Mutating a nanobody against the sulfur transfer complex subunit TusD

Target, TusD from Candidatus Lokiarchaeota: MKIGFAVMTEFLKYQQIYSLLKLIEAAKAKNHQITGIFFFGTGVLNIKKGAHLGKSTKNIPLELENLHDIPKYACQTWADNYAIFPEDTIQGLEITGLGELSNITKESDKMIFFGAHA

Starting nanobody, numbered sequentially along the chain: QVQLQESGGGLVQAGGSLTLSCAVSGLTLSKAAVGWFRQAPGKEREFVAAIIWRYGITYYTDSVKGRFTISRDNAKNTVFLQMNSLKPEDTAVYYCAAVRTDGVFEINDEDDYQYWGQGTQVTVSS

Structure prediction before any mutation:
């Protein structure tokens, strides 16, 4: 099964991001293919290297970077809004447009969205 | 109370076009996704297309890609499904459905959609 993810929320509200990481772990354990993870809205904050909540929390950008076999993308417009430039991002992340999200959705059997902050 | 009202169904010849509308009231659409599902006689209901309202992000099932276009009218709280190059296999009752986007959801899973319209019949003749 091919599974795509779209992430609109950031790790400062970490329950949803930990759910994403657990879903990825479970999908890999069942030999599902992960087609990509697309970050937009405040979700682009997850891919800023060096960002973390504090000493005792998981380093979410590092955890995402360590997913070397999964393509990762962030929306250019929202990266610009938060002044996140290519040199600020985790390794292996491509800053691109919503066309790449469209490509992920076309390739995936399941498309899971992690919702925007209310 | 959330209400979804479909319109625009009817009889059309193969190769023809129809536009379906879904008027939504009682739901903050900027925090919702709206989808179309269809059910042919004797078959299970299947996903057709969806739009994430706030961002305009669209998703389509493979059998309608390139033929159907989902869109929105912000001023009217209305979602449209433009159906072109219709085939007899597209004959079905078409349902509009909505899901809140403030949690985790799967866009093409009808079980995640909380609000449903009554359906509108589309019949494509040979």
């Amino acid at each position: 099964m091919k599974i795509g993810f779209a992430v609109m929320t950031e790790f400062l509200k970490y329950q949803q991001i930990y759910s994403l990481l657990k879903l990825i772990e479970a999908a890999k354990a069942k030999n599902h293919q992960i087609t990509g993870i697309f970050f937009f809205g405040t979700g682009v904050l997850n891919i800023k290297k060096g960002a973390h909540l504090g000493k005792s929390t998981k380093n979410i950008p590092l955890e995402l970077e360590n997913l070397h076999d999964i393509p990762k993308y962030a929306c250019q417009t929202w990266a610009d809004n938060y002044a996140i430039f290519p040199e600020d991002t985790i390794q292996g992340l491509e800053i691109t447009g919503l066309g790449e999200l469209s490509n992920i959705t076309k390739e995936s059997d399941k498309m899971i969205f992690f919702g925007a902050h209310a | 109370q959330v209400q979804l009202q479909e319109s625009g169904g009817g009889l059309v010849q193969a190769g023809g076009s129809l536009t379906l509308s879904c008027a939504v009231s009682g739901l903050t659409l900027s925090k919702a996704a709206v989808g179309w599902f269809r059910q042919a006689p004797g078959k299970e209901r299947e996903f057709v297309a969806a739009i994430i309202w706030r961002y305009g992000i669209t998703y389509y099932t493979d059998s309608v890609k390139g033929r159907f276009t989902i869109s929105r009218d912000n001023a009217k709280n209305t979602v449209f499904l433009q159906m072109n190059s219709l085939k007899p296999e597209d004959t079905a009752v078409y349902y509009c459905a909505a899901v809140r986007t403030d949690g985790v959801f799967e866009i093409n899973d009808e079980d995640d959609y909380q609000y449903w319209g009554q359906g509108t019949q589309v019949t494509v003749s040979s």

All structures and all gains or losses in binding described here were computed, and none was checked by experiment.

Design 1. Glu106Trp, in the nanobody's CDR3, was predicted to boost binding. The glutamate had formed a salt bridge with the target's Lys110. Tryptophan gave up that charge pairing but still lay against Lys110, and it also reached Ile3, Leu23, Met111 and Ile112. Covering this largely hydrophobic patch with a broad ring was probably worth more than the salt bridge. This design became the template for further mutations.

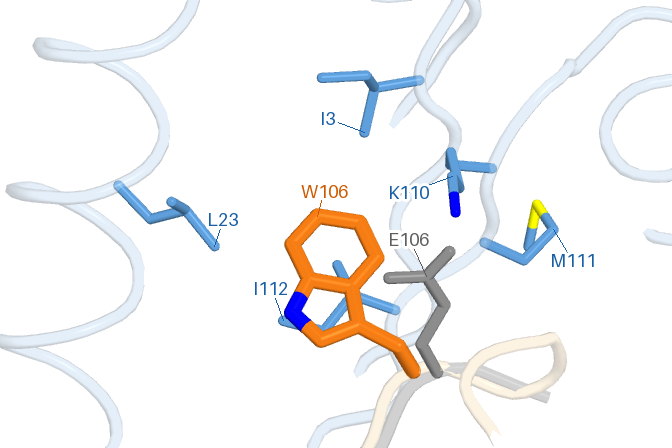
Glu106Trp, with the old side chain in gray, the new one in orange, and target residues Ile3, Leu23, Lys110, Met111 and Ile112 in blue. Here and below, any dashes link polar atoms that lie close in one sampled model; the text follows the consensus of the predictions, so the two can differ.

Design 2. With Lys31Asn in CDR1 and Tyr55Phe in CDR2, predicted affinity rose. Lys31 had rested against the target's Ala118, which asparagine only grazed. Tyr55 had contacted the target's Phe40 and Trp78, whereas phenylalanine contacted Met8 and Phe40. Dropping a hydroxyl may have suited these nonpolar neighbors, though the two mutations could not be credited separately. Both were carried into the template.

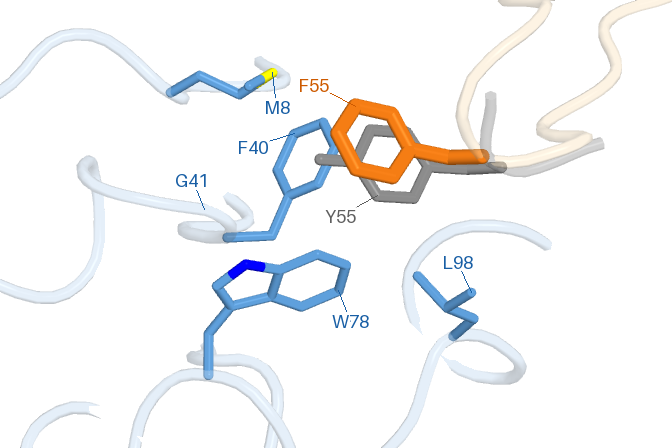
Tyr55Phe beside target residues Met8, Phe40, Trp78 and Leu98.

Design 3. The predicted effect of Asn31Phe with Thr101Asn, in CDR3, was strongly negative. Phe31 found no lasting partner. Asn101 still touched the target's Phe113 but lacked the backbone hydrogen bond that Thr101 had made with Ala116. Farther along CDR3, Asn108 lost its bond to the backbone of the target's Met111, suggesting that the loop sat less securely. Neither mutation was kept.

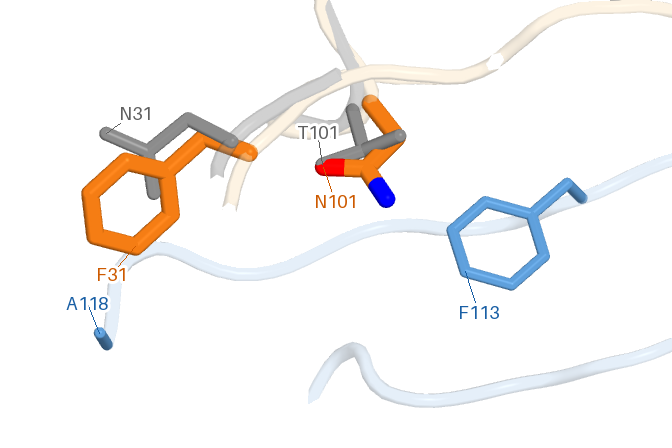
Thr101Asn and Asn31Phe with target residues Phe113 and Ala118.

Design 4. Ile52Arg in CDR2, paired with Gly103Gln in CDR3, underperformed badly in silico, and the nanobody could not be placed reliably on the target. In the template, Ile52 leaned on the target's Phe113 and Gly103 bonded backbone to backbone with Gly115. A long, charged arginine may have fitted poorly there, or glutamine may have distorted a stretch that needed glycine's flexibility. The template was unchanged.

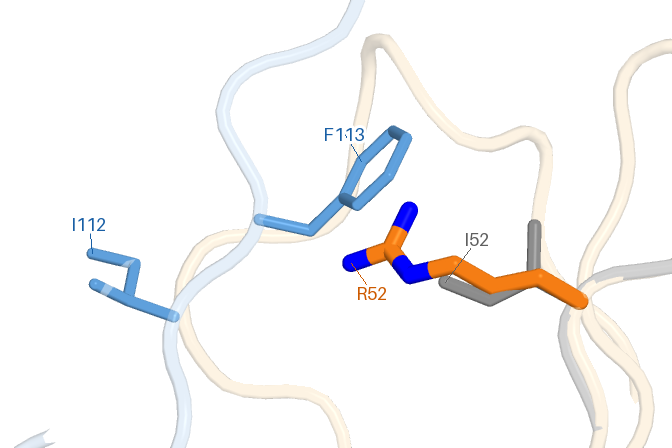
Ile52Arg laid onto the template's pose, near target residues Ile112 and Phe113.

Design 5. Ile52Leu and Trp106Glu together were predicted to diminish binding sharply. Leucine preserved the contact with the target's Phe113. Glutamate restored the salt bridge to Lys110 but surrendered Ile3, Leu23, Met111 and Ile112. That uncovered patch was the likelier cause, although a cost from leucine could not be excluded. Both mutations were dropped.

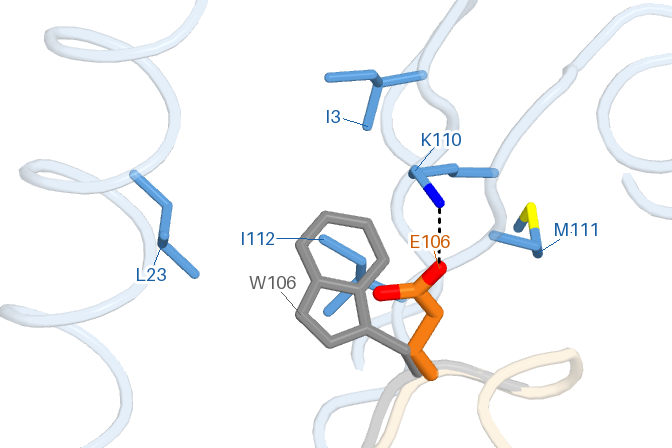
Trp106Glu among target residues Ile3, Leu23, Lys110, Met111 and Ile112.

Design 6. Predicted affinity fell steeply with Thr58Tyr in CDR2 and Phe105Pro in CDR3, and no dependable model of the complex emerged. Thr58 had only brushed the target's Thr105, but Phe105 had engaged Phe113 through both side-chain packing and backbone hydrogen bonding. Proline has neither an aromatic ring nor a backbone NH, making it the stronger suspect. The template stood.

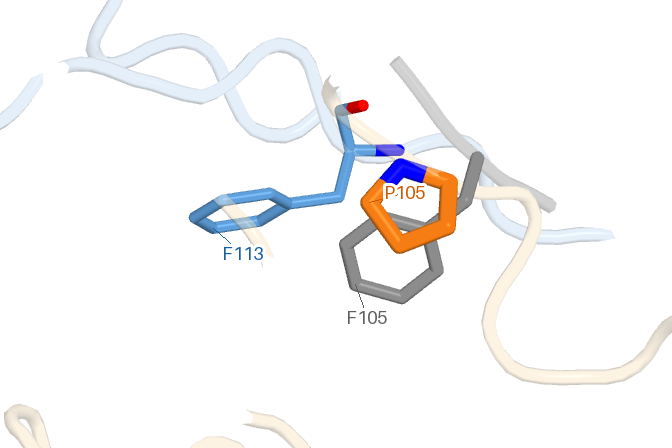
Phe105Pro laid onto the template's pose, beside the target's Phe113.

Design 7. For Ile57Asn in CDR2 with Trp106Asp, predicted affinity was much lower, and the binding mode was uncertain. Ile57 had sat against the target's Phe40 and Leu101, and Trp106 had covered the patch around Ile3 and Leu23. Small polar side chains probably served both hydrophobic sites poorly. The pair was discarded.

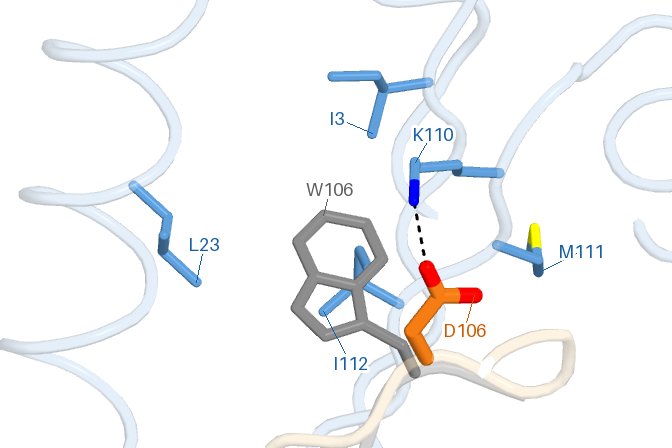
Trp106Asp with target residues Ile3, Leu23, Lys110, Met111 and Ile112.

Design 8. Arg54Gly and Phe55Gly, neighbors in CDR2, had a large negative predicted effect. Arg54 had only skimmed the target's Met8 and Ala118, while Phe55 had nestled against Met8 and Phe40. Neither glycine held a stable contact. Losing the ring probably mattered most, and consecutive glycines may also have loosened the loop. A new hydrogen bond between the nanobody's Asp102 and the target's Gln16 did not compensate, and the template was retained.

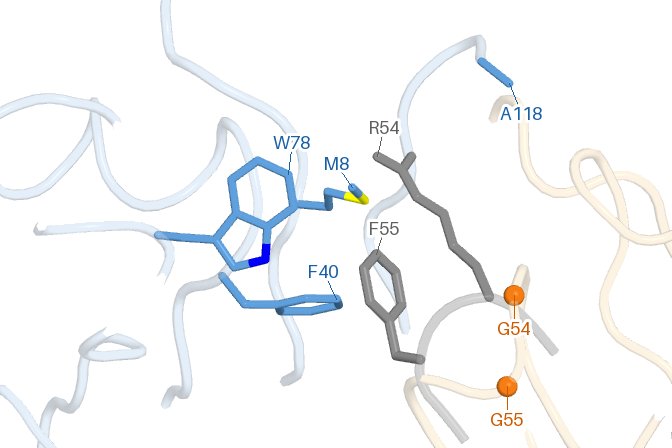
Phe55Gly and Arg54Gly near target residues Met8, Phe40, Trp78 and Ala118.

Design 9. Tyr59His in CDR2 and Val104Ile in CDR3 were predicted to boost binding greatly. Tyr59 had touched the target's Thr105 and Met111 while hydrogen bonding to the backbone of Ser108 and Asp109. Histidine kept the packing and the Asp109 bond, and exchanged the Ser108 bond for one to the Thr105 backbone. Its compact ring, with two nitrogens, may have fitted this junction of helix and loop better. Isoleucine retained valine's contacts with the target's Ile112 and Phe114 and added Gln16. This design became the template.

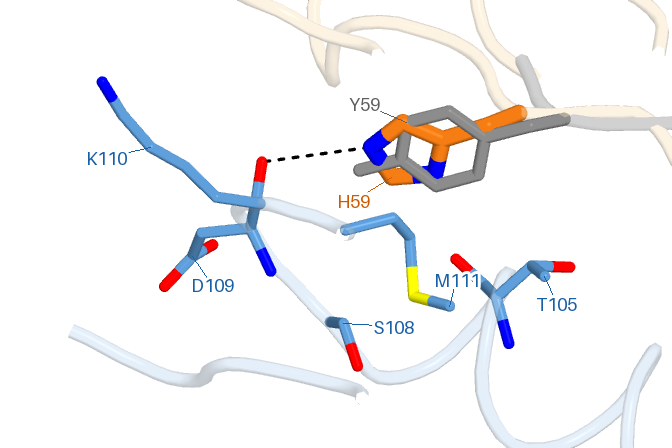
Tyr59His with target residues Thr105, Ser108, Asp109, Lys110 and Met111.

Design 10. Trp106Glu, this time alone, made predicted affinity fall sharply. Glutamate paired with the target's Lys110 and touched Ile112, but no longer reached Ile3, Leu23 or Met111. The nanobody's Ile104 also lost contact with Ile112. With no second mutation involved, the comparison supported the view that this site favored hydrophobic coverage over charge pairing. Tryptophan stayed.

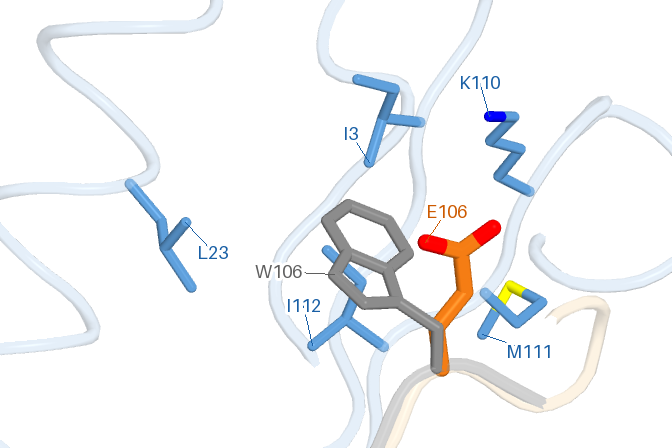
Trp106Glu against target residues Ile3, Leu23, Lys110, Met111 and Ile112.

Design 11. Phe105Arg underperformed the template by a wide margin in silico. Arginine maintained backbone hydrogen bonding with the target's Phe113 but lost the side-chain packing against it. The nanobody's Thr101 also lost its bond to Ala116, and Ile104 its contact with Gln16. The aromatic ring therefore seemed to help seat the surrounding loop, and it was retained.

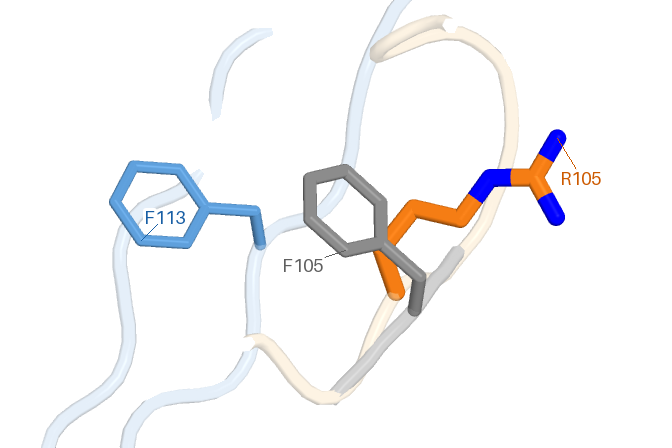
Phe105Arg next to the target's Phe113.

Design 12. Phe55Glu with Thr101Ser was predicted to diminish binding. In this template, Phe55 touched the target's Met8, Phe40 and Trp78, of which glutamate kept only Phe40. Serine, lacking threonine's methyl group, made only glancing contact with the target's Phe113 and lost the backbone bond to Ala116. Either the charge in a nonpolar site or the looser CDR3 could have been responsible. Neither mutation was adopted.

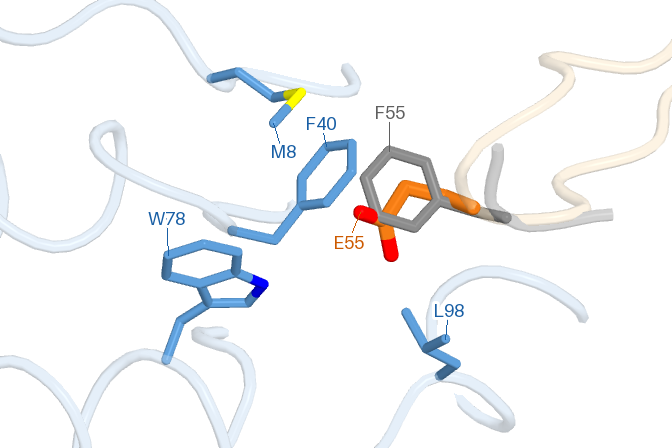
Phe55Glu with target residues Met8, Phe40, Trp78 and Leu98.

Design 13. The predicted effect of Asn108Tyr, in CDR3, was strongly negative, and the nanobody's position on the target became uncertain. Asn108 had hydrogen bonded to the backbone of the target's Asp109 and Met111 while lying against Lys110. A short amide can both donate and accept hydrogen bonds at close range, which the bulky tyrosine probably could not reproduce. Asparagine remained.

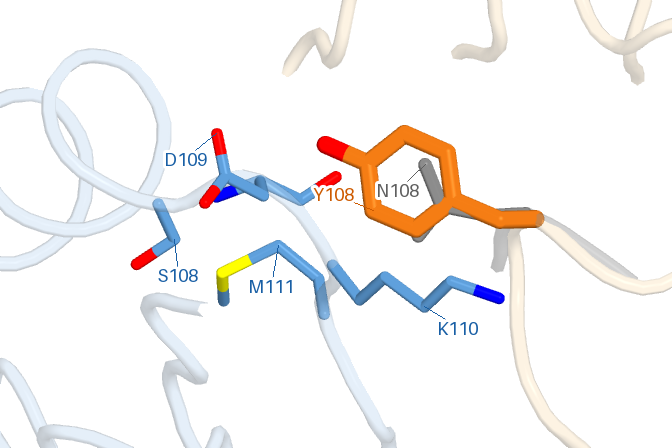
Asn108Tyr laid onto the template's pose, beside target residues Ser108, Asp109, Lys110 and Met111.

Design 14. With Ile57Val and Ile104Leu, predicted affinity was far lower. Val57 still touched the target's Leu101, and Leu104 kept Ile112 and Phe114, losing only Gln16. These small contact changes did not explain so large a drop. Leucine lacks the β-branching that favors an extended backbone, and valine offers less surface than isoleucine, so either might have contributed. The template was kept.

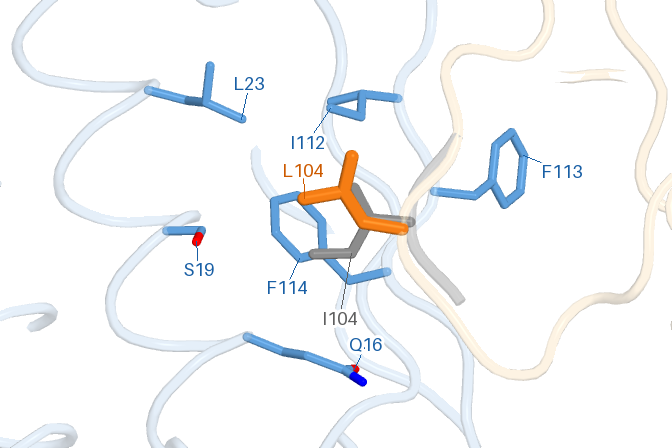
Ile104Leu among target residues Gln16, Ser19, Leu23, Ile112 and Phe114.

Design 15. Phe55Tyr combined with Trp106Glu underperformed heavily in silico. Tyrosine held the target's Met8 and Phe40 but not Trp78. Glutamate again gained the Lys110 salt bridge while losing Ile3, Leu23 and Met111. Since Trp106Glu alone had caused a large predicted loss, this design said little about tyrosine. Both mutations were set aside.

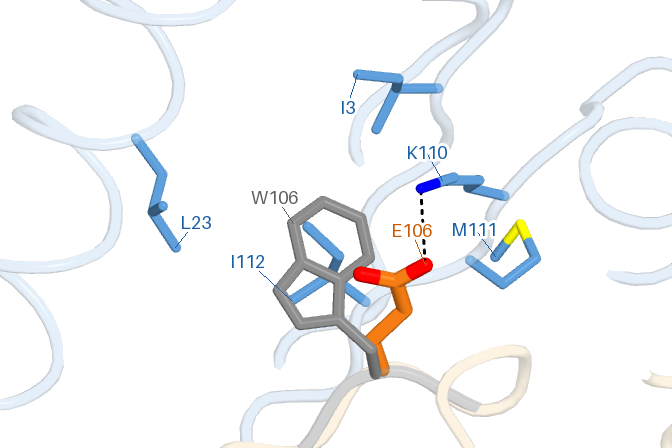
Trp106Glu alongside target residues Ile3, Leu23, Lys110, Met111 and Ile112.

Design 16. Ile104Val left predicted affinity essentially unchanged. Valine, also hydrophobic and β-branched, contacted the target's Gln16, Ile112 and Phe114 just as isoleucine had. Because this undid one mutation of design 9 at no evident cost, it pointed to Tyr59His as the main source of that design's predicted gain. The template kept isoleucine.

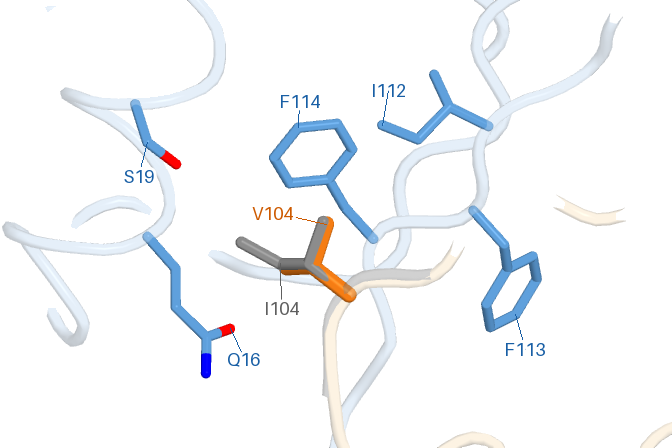
Ile104Val with target residues Gln16, Ser19, Ile112, Phe113 and Phe114.

Design 17. Gly103Tyr and Phe105Gly were predicted to diminish binding severely, and the complex could not be modeled with confidence. Gly103 and Phe105 had bonded to the backbone of the target's Gly115 and Phe113, respectively. The pair added bulk at the first position and removed the ring that met Phe113 at the second, and either change could have unseated CDR3. Neither was carried forward.

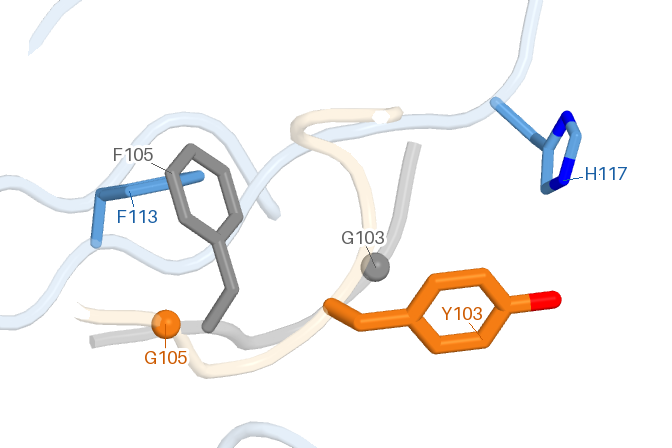
Phe105Gly and Gly103Tyr near target residues Phe113 and His117.

Design 18. The predicted effect of Asn31Gln was about neutral. The longer glutamine rested against the target's Ala118, which asparagine had only grazed. That contact, at the very end of the target chain, apparently contributed little, and the template kept asparagine.

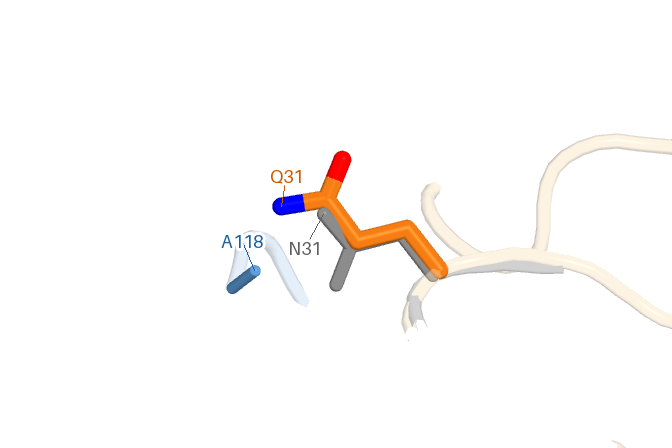
Asn31Gln beside the target's Ala118.

The best design overall was design 9, which carried Lys31Asn, Tyr55Phe, Tyr59His, Val104Ile and Glu106Trp. Its predicted affinity was far higher than that of the starting nanobody, and its interface was modeled with confidence.

Final sequence: QVQLQESGGGLVQAGGSLTLSCAVSGLTLSNAAVGWFRQAPGKEREFVAAIIWRFGITHYTDSVKGRFTISRDNAKNTVFLQMNSLKPEDTAVYYCAAVRTDGIFWINDEDDYQYWGQGTQVTVSS

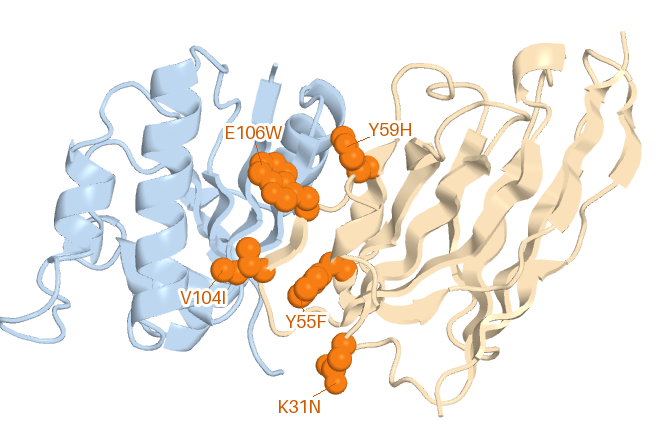
The whole final complex, with the target in pale blue, the nanobody in pale orange, and side chains that differ from the start as orange spheres.

The predictions favored a binder whose CDR3 ran along the target's last strand and the loop after it, with residues 101, 103, 105 and 107 bonding backbone to backbone with Ala116, Gly115, Phe113 and Met111. On that scaffold, they favored tryptophan at 106 over the target's Ile3 and Leu23 patch, phenylalanine at 105 against Phe113, asparagine at 108 for short hydrogen bonds, and isoleucine or valine at 104. In CDR2, they favored histidine at 59, bonding to the backbone of the target's Thr105 and Asp109. Less certainly, because these positions changed only in pairs, they favored phenylalanine at 55, isoleucine at 52 and 57, threonine at 101 and glycine at 103. Position 31 accepted either asparagine or glutamine.

The clearest changes to avoid, by these predictions, were trading Trp106 for a salt bridge, replacing the ring of Phe105, and putting a bulky ring at 108. Designs that placed charged or small polar side chains on the target's hydrophobic patches, or that disturbed CDR3's backbone pairing, also underperformed in silico.